# Fitting a minibinder to the helical surface of 8-oxo-dGTP diphosphatase

This site on 8-oxo-dGTP diphosphatase from Roseburia sp. 1XD42-69 mixes leucines and tyrosines with charged and polar groups. A binder has to cover the greasy parts while leaving the polar ones either a partner or access to water. All structures and binding effects described here come from computation, not experiment.

Target sequence: MRMGKKREITDIFDANCKRTGKTLVRGEKPKEGEYLMAAAAIVRVKESYLVTKRSPRKSMAGKWEFPGGGSRTGEEPIETLRRELEEETGIVVCSHQATFLRQVYYDKFHLLMQVFLVESNAKREDLKLQEEEVCDAMFVNHRELAQLYSHMTDIDKQIYTEAVSPMLLDGLQ

Starting binder: MPLTPEERAEALAKAEKLLAFAQKNGLDENIITAIKLVIYNLKDPEIGLTPEQLADFMNSPHMQEAMRRYAES

Modelled complex:
């Protein structure tokens, strides 16, 4: 998708993730009590999870993340999830393949991250990576995911700890 | 260079004390989950956790809050 230099507009949400009716230009900081919304996909294929590597202009630091991104004006979380997942990876899912896990609040950006578990049968060779955003992708098991933690961005470390780890801890009982 | 068995056992003992404190004092579920994740990684030697990786887990905001609350108790 082409959102390059254009001034992208997004909705401002309250603490309950409800639209306030106000909008914000991307890059501007929300005021106290105002929030942005984003969605992230925890894509699971059997016992493996999809992680993507940030594009080469930034990704030579080796940062890994879960697919996702910020909302556009008028989007519900599931719409943001489906759009970003398809744009970054080529994975197309129906809404019933996605289960809301929880909201993760990333304080630094006033960001209400809506995290979904996405069941998929996608294979690495079928992915269509958006080169402007993603330079690599891997399906990793739970042990490999733990080893990647130190190579994640700060927001993805928080997603891992708050949204992913409950599944890992319960699934190993 | 992964943690030695002795370093792993010491870190695990400290993390388990922190978990017991957090559960007894009703700390936030995210804090409890973060502590459990550290324990999970320390218990599985196949993960090959290094001192740097352990420090990174311990530096997360939830772990820092847990340690702060523990130190003040």
């Amino acid at each position: 998708m082409r959102m390059g230099k254009k001034r992208e507009i997004t909705d401002i949400f309250d603490a309950n993730c409800k639209r306030t009716g106000k909008t914000l230009v991307r890059g501007e900081k929300p005021k106290e009590g105002e929030y942005l919304m984003a969605a992230a996909a925890i894509v699971r294929v059997k016992e493996s999870y999809l992680v993507t590597k940030r594009s080469p202009r930034k990704s030579m630091a080796g940062k890994w993340e879960f697919p996702g991104g910020g909302s556009r004006t008028g989007e519900e979380p599931i719409e943001t999830l489906r759009r970003e997942l398809e744009e970054e990876t080529g994975i197309v899912v129906c809404s019933h393949q996605a289960t809301f896990l929880r909201q993760v609040y990333y304080d630094k950006f006033h960001l209400l991250m809506q995290v979904f578990l996405v069941e998929s049968n996608a294979k690495r060779e079928d992915l269509k990576l958006q080169e402007e955003e993603v330079c690599d992708a891997m399906f990793v098991n739970h042990r490999e995911l733990a080893q990647l933690y130190s190579h994640m961005t700060d927001i993805d470390k928080q997603i891992y700890t708050e949204a992913v780890s409950p599944m890992l801890l319960d699934g190993l009982q | 260079m992964p943690l030695t068995p002795e370093e792993r056992a010491e870190a695990l003992a400290k993390a388990e004390k922190l978990l017991a404190f957090a559960q007894k004092n009703g700390l936030d579920e995210n804090i409890i989950t973060a502590i459990k994740l550290v324990i999970y990684n320390l218990k599985d030697p196949e993960i090959g956790l290094t001192p740097e990786q352990l420090a990174d887990f311990m530096n997360s905001p939830h772990m820092q809050e847990a340690m702060r609350r523990y130190a003040e108790s």

Each trial alters the baseline, the leading design at that point. Changes are always in the 73-residue binder, and residues numbered above 100 belong to the target.

## Lys24Glu and Phe57Tyr

What do Lys24Glu in helix 1 and Phe57Tyr in helix 3 do together? They cause a large predicted loss. Lys24 has no lasting target contact, while Phe57 rests against the target's Tyr149. The variant cannot be placed reliably, and neither change can be blamed alone.

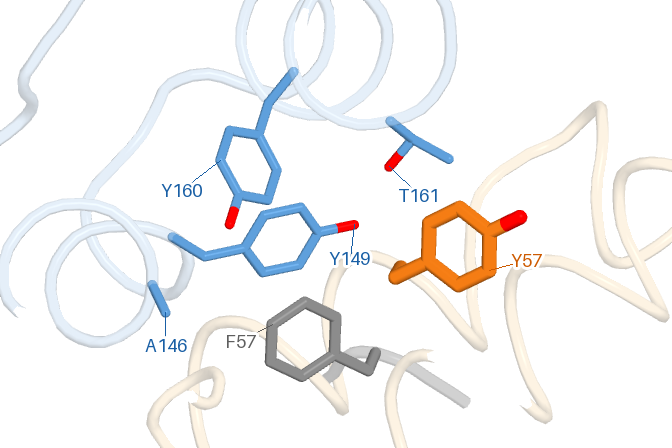
Phe57Tyr overlaid on the earlier pose, with the old side chain gray, the new one orange, and target Ala146, Tyr149, Tyr160 and Thr161 blue. Each close-up shows one of several predicted models, with close polar atoms joined by dashes; a bond that most other predictions lack is treated as absent in the text.

## Phe57Leu

How does Phe57Leu fare? Predicted binding is greatly reduced, and the binder's placement becomes uncertain. Leucine is still hydrophobic, but probably cannot match the broad face that a ring offers Tyr149.

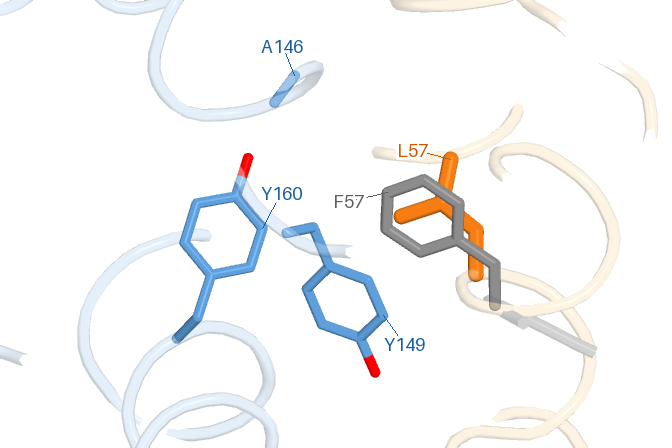
Phe57Leu with target Ala146, Tyr149 and Tyr160.

## Met1Glu and Gln23Arg

What follows from Met1Glu at the N-terminus and Gln23Arg in helix 1? The result is a poorer predicted binder with no dependable pose. Neither original residue steadily touches the target, so contacts do not explain this.

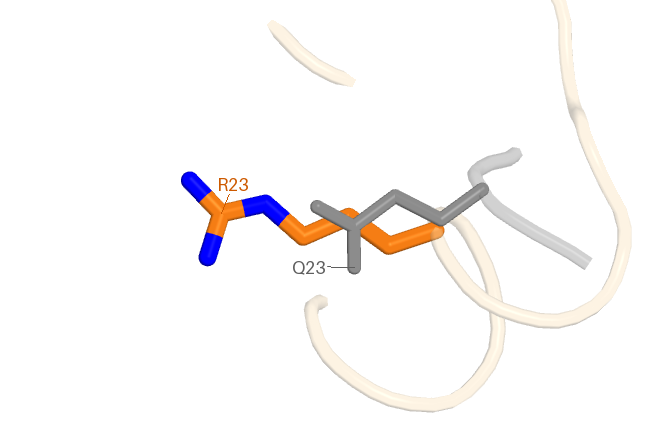
Gln23Arg overlaid on the earlier pose, with no target residue close enough to draw.

## Asp56Ile

What does Asp56Ile do in helix 3? It is predicted to be strongly deleterious. Asp56 lies against Tyr149 and Ser150 and forms a salt bridge with Lys157. The variant's pose is unresolved, but a branched hydrocarbon plausibly suits this polar spot poorly.

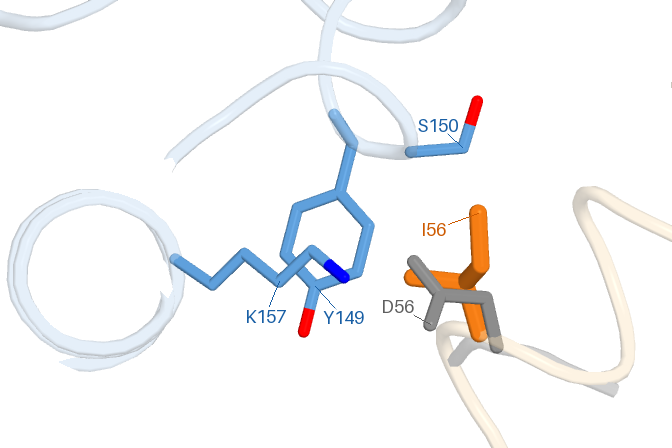
Asp56Ile overlaid on the earlier pose, with target Tyr149, Ser150 and Lys157.

## Ala34Gly

Does Ala34Gly in helix 2 make a difference? Predicted binding is reduced, with no clear placement. Ala34 only grazes Thr161, so the cost may come from glycine's tendency to loosen a helix.

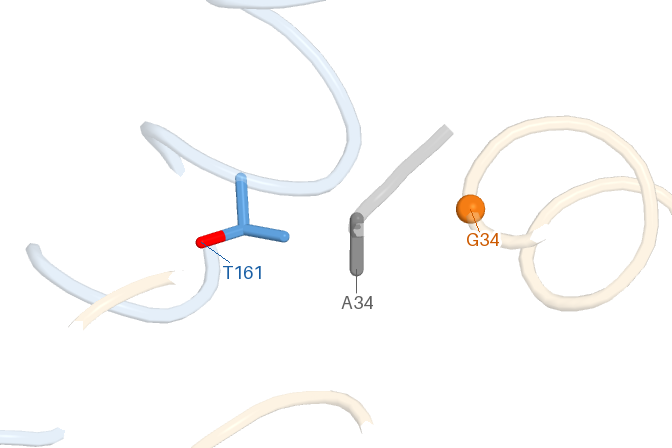
Ala34Gly with target Thr161.

## Asn30His and Tyr40Ser

How does helix 2 take Asn30His with Tyr40Ser? The predicted loss is large. Asn30 hydrogen-bonds to Arg102, while Tyr40 bonds to His142 and covers Leu169 and Leu172. Serine probably leaves those leucines exposed, though paired changes and an uncertain pose keep the cause open.

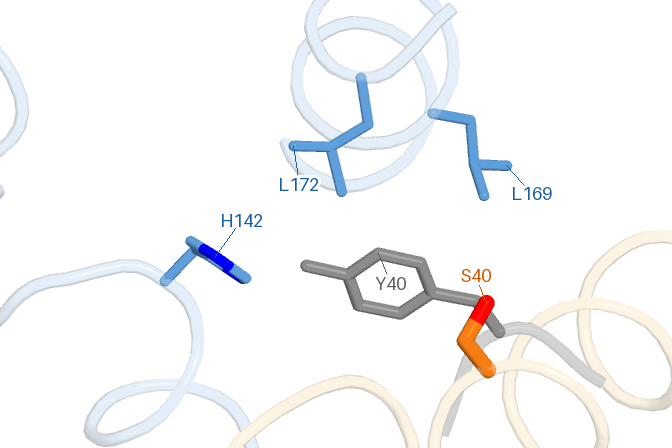
Tyr40Ser overlaid on the earlier pose, with target His142, Leu169 and Leu172.

## Lys36His and Asp44Asn

What about Lys36His in helix 2 with Asp44Asn in the following loop? This is a much poorer predicted binder, without a settled pose. In the baseline, Lys36 leans on Leu169 and Asp44 pairs with the charge of Arg143. The two effects cannot be separated.

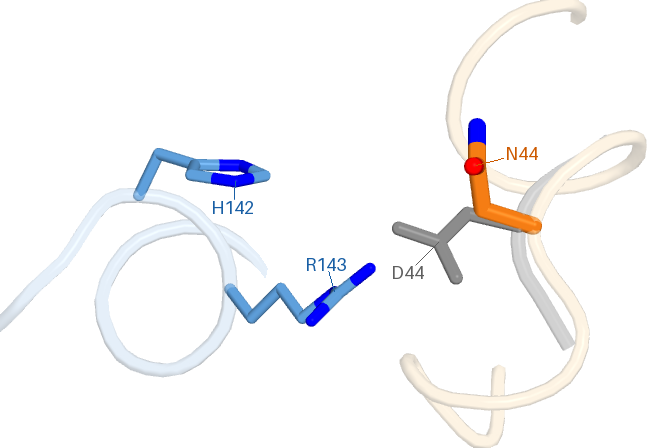
Asp44Asn overlaid on the earlier pose, with target His142 and Arg143.

## Met67Gln

Does Met67Gln in helix 4 make a difference? It brings a large predicted gain, and this variant replaces the starting design as the baseline. Neither side chain keeps contact with the target. Elsewhere, Leu37 reaches Thr161, Tyr40 reaches Leu168, and Asp56 hydrogen-bonds to Ser150. The Tyr40–His142 hydrogen bond, the Asp56–Lys157 salt bridge and the packing of His62 against Glu162 disappear. The benefit seems indirect, perhaps a shift in how the helices sit.

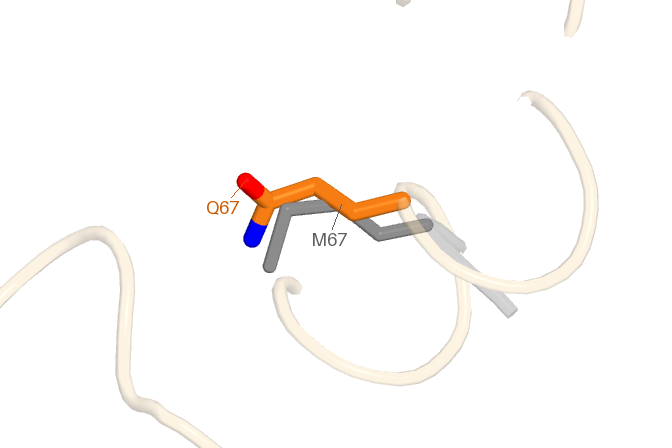
Met67Gln, with no target residue close enough to draw.

## Asn30Lys

What happens with Asn30Lys in helix 2? Predicted binding is essentially unchanged, and the baseline stays. Lysine trades the hydrogen bond to Arg102 for a salt bridge with Glu162, while the binder's Asn41 gains a bond to Tyr160. These exchanges may roughly cancel.

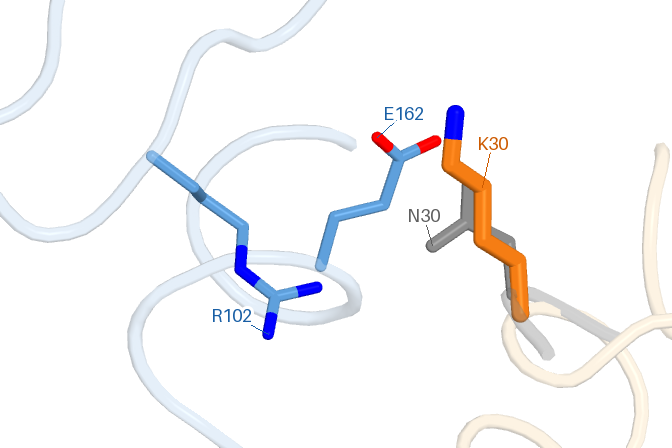
Asn30Lys with target Arg102 and Glu162.

## Lys36Met and Asp44Glu

How do Lys36Met and Asp44Glu fare together? The pair is predicted to be highly deleterious. Methionine removes a charge beside Leu169, and glutamate lengthens the acid facing Arg143. With no trustworthy pose, it is unclear which matters.

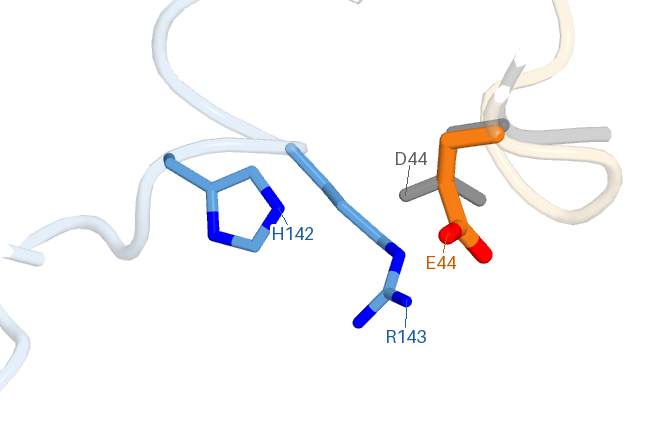
Asp44Glu overlaid on the earlier pose, with target His142 and Arg143.

## Leu37Asn and Phe57Leu

What comes of Leu37Asn in helix 2 alongside Phe57Leu? Predicted binding falls sharply. Asn37 adds a hydrogen bond to Ser165, but both positions lose Tyr160, and position 57 also loses Ala146. The Glu46–Arg143 and Gln53–Gln147 links go too. Phe57Leu is costly alone in the starting design, so asparagine need not be responsible.

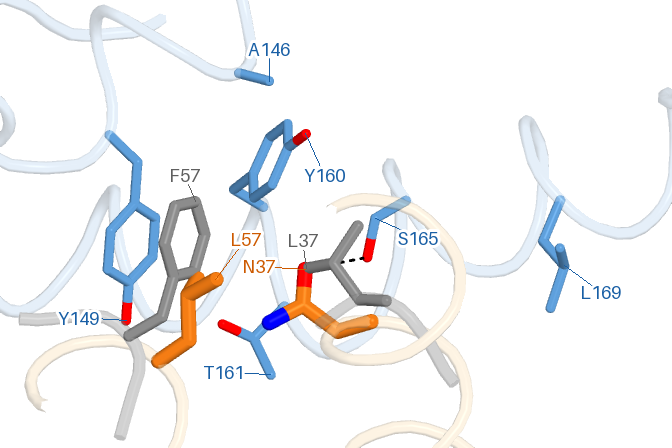
Leu37Asn and Phe57Leu with target Ala146, Tyr149, Tyr160, Thr161, Ser165 and Leu169.

## Asp44Leu

What does Asp44Leu do in the loop? It is predicted to be neutral and is not kept. The salt bridge to Arg143 gives way to a faint touch on His142. Tyr40 regains its His142 bond, while Gln53 loses its bond to Gln147. An acid here appears dispensable.

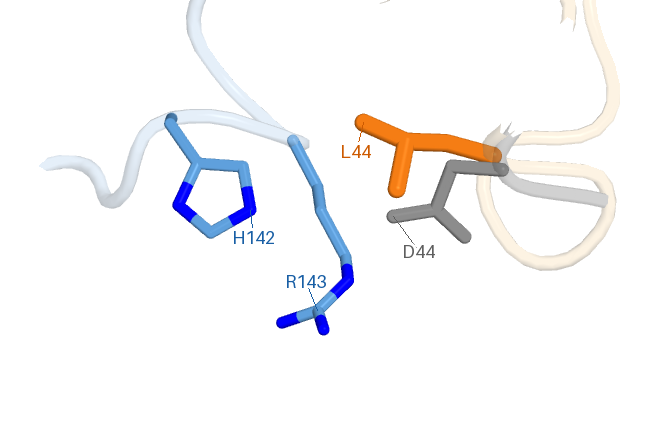
Asp44Leu with target His142 and Arg143.

## Glu46Lys

How does the same loop take Glu46Lys? The predicted loss is large, and the pose is in doubt. Glu46 forms a salt bridge with Arg143, so lysine probably turns attraction into repulsion.

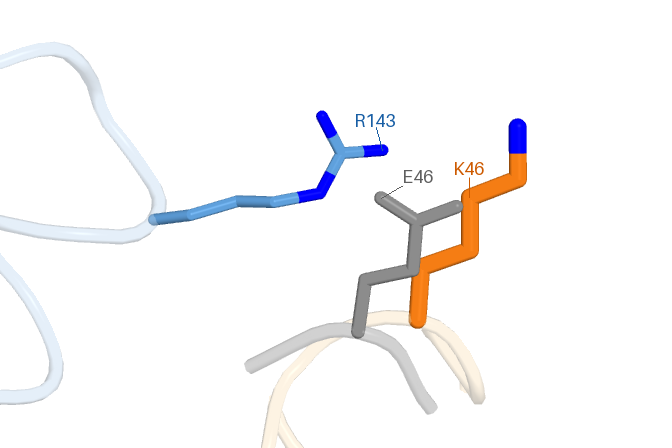
Glu46Lys overlaid on the earlier pose, with target Arg143.

## Gly48Asp and Phe57Tyr

What happens when the loop change Gly48Asp accompanies Phe57Tyr? Predicted binding is improved, and both join Met67Gln in the baseline. Where Gly48 only brushes Gln147, Asp48 hydrogen-bonds to it through the binder's backbone. Tyr57 keeps the ring against Tyr149 and Tyr160 and adds a hydrogen bond to the backbone of Ala146. Either change may contribute. Phe57Tyr also appears in the first trial's loss, so its context seems to matter.

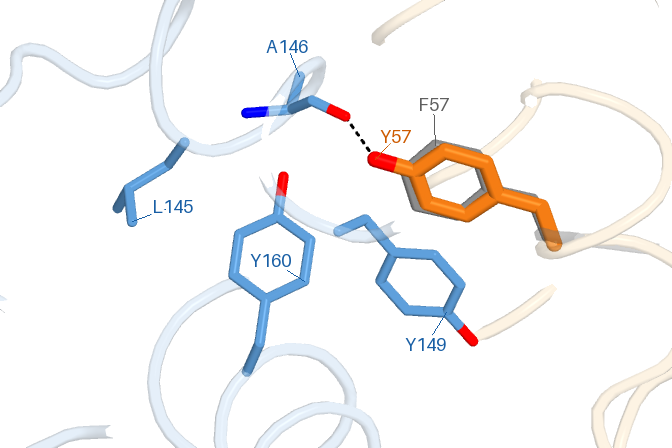
Phe57Tyr with target Leu145, Ala146, Tyr149 and Tyr160.

## Leu37Gln

Does Leu37Gln shift the balance? Predicted binding stays about level, so leucine remains. Leucine lies against Tyr160, Thr161 and Ser165, whereas glutamine stays against Tyr160 and hydrogen-bonds to it and to Ser165. These bonds may offset the packing lost here and at Lys36, Tyr40 and Asp56.

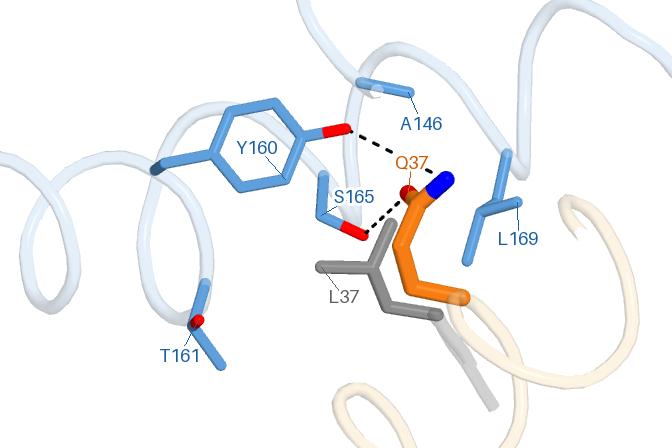
Leu37Gln with target Ala146, Tyr160, Thr161, Ser165 and Leu169.

## Tyr57Leu

What is the effect of Tyr57Leu? It gives a far poorer predicted binder. Leucine still meets Tyr149 but loses Tyr160 and the bond to Ala146, and the Tyr40–Leu168 and Gln53–Gln147 contacts also vanish. Spanning both target tyrosines seems to take a ring.

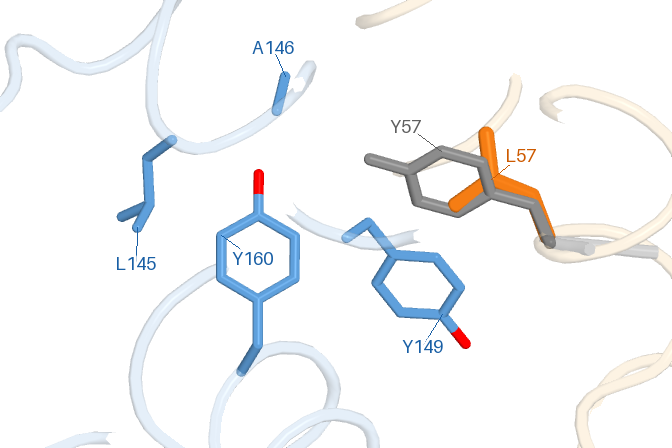
Tyr57Leu with target Leu145, Ala146, Tyr149 and Tyr160.

## Asp48Asn

How does Asp48Asn compare? It is predicted to be neutral, and aspartate stays. The hydrogen bond to Gln147 survives, presumably because it uses the binder's backbone and needs no side-chain charge.

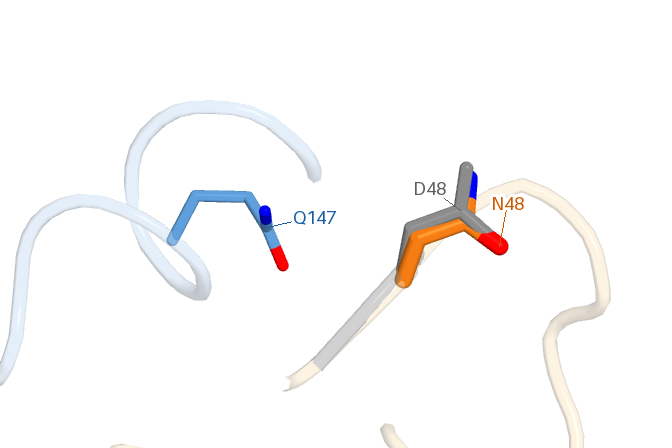
Asp48Asn with target Gln147.

## Glu29Gly

What does Glu29Gly do in helix 2? Predicted binding is about unchanged, and the baseline holds. Glycine gives up a salt bridge with Arg102, while Tyr40 regains its His142 bond. The bridge may add little, or the new bond may compensate.

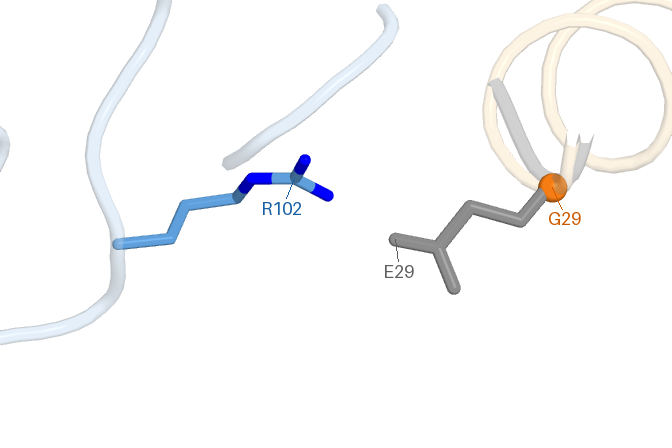
Glu29Gly with target Arg102.

## What this target wants from a binder

The best design carries Gly48Asp, Phe57Tyr and Met67Gln. It is a far better predicted binder than the start, with a confidently modelled interface.

Final sequence: MPLTPEERAEALAKAEKLLAFAQKNGLDENIITAIKLVIYNLKDPEIDLTPEQLADYMNSPHMQEAQRRYAES

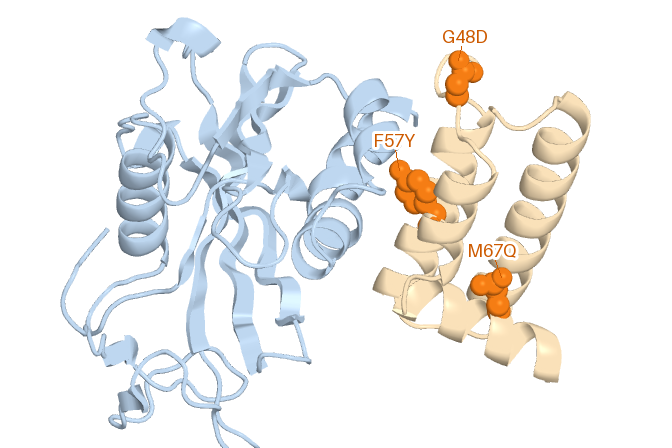
The final complex, with the target pale blue, the binder pale orange, and the side chains from Gly48Asp, Phe57Tyr and Met67Gln as orange spheres.

The predictions most clearly favor an aromatic ring at binder position 57, spanning the target's Tyr149 and Tyr160, with tyrosine also bonding to Ala146. They favor keeping Asp56 beside Ser150 and Glu46 opposite Arg143. Away from the interface, they strongly prefer glutamine to methionine at 67.

Along helix 2, Lys36 and Tyr40 cover the target's leucine patch and look worth keeping, though both are changed only in pairs. Position 37 accepts leucine or glutamine, each of which reaches Tyr160. Positions 29, 30, 44 and 48 each tolerate a substitution, showing that a modelled salt bridge or side-chain hydrogen bond is not always needed.

The predictions disfavor leucine at 57, isoleucine at 56, a positive charge at 46 and glycine within the helix at 34.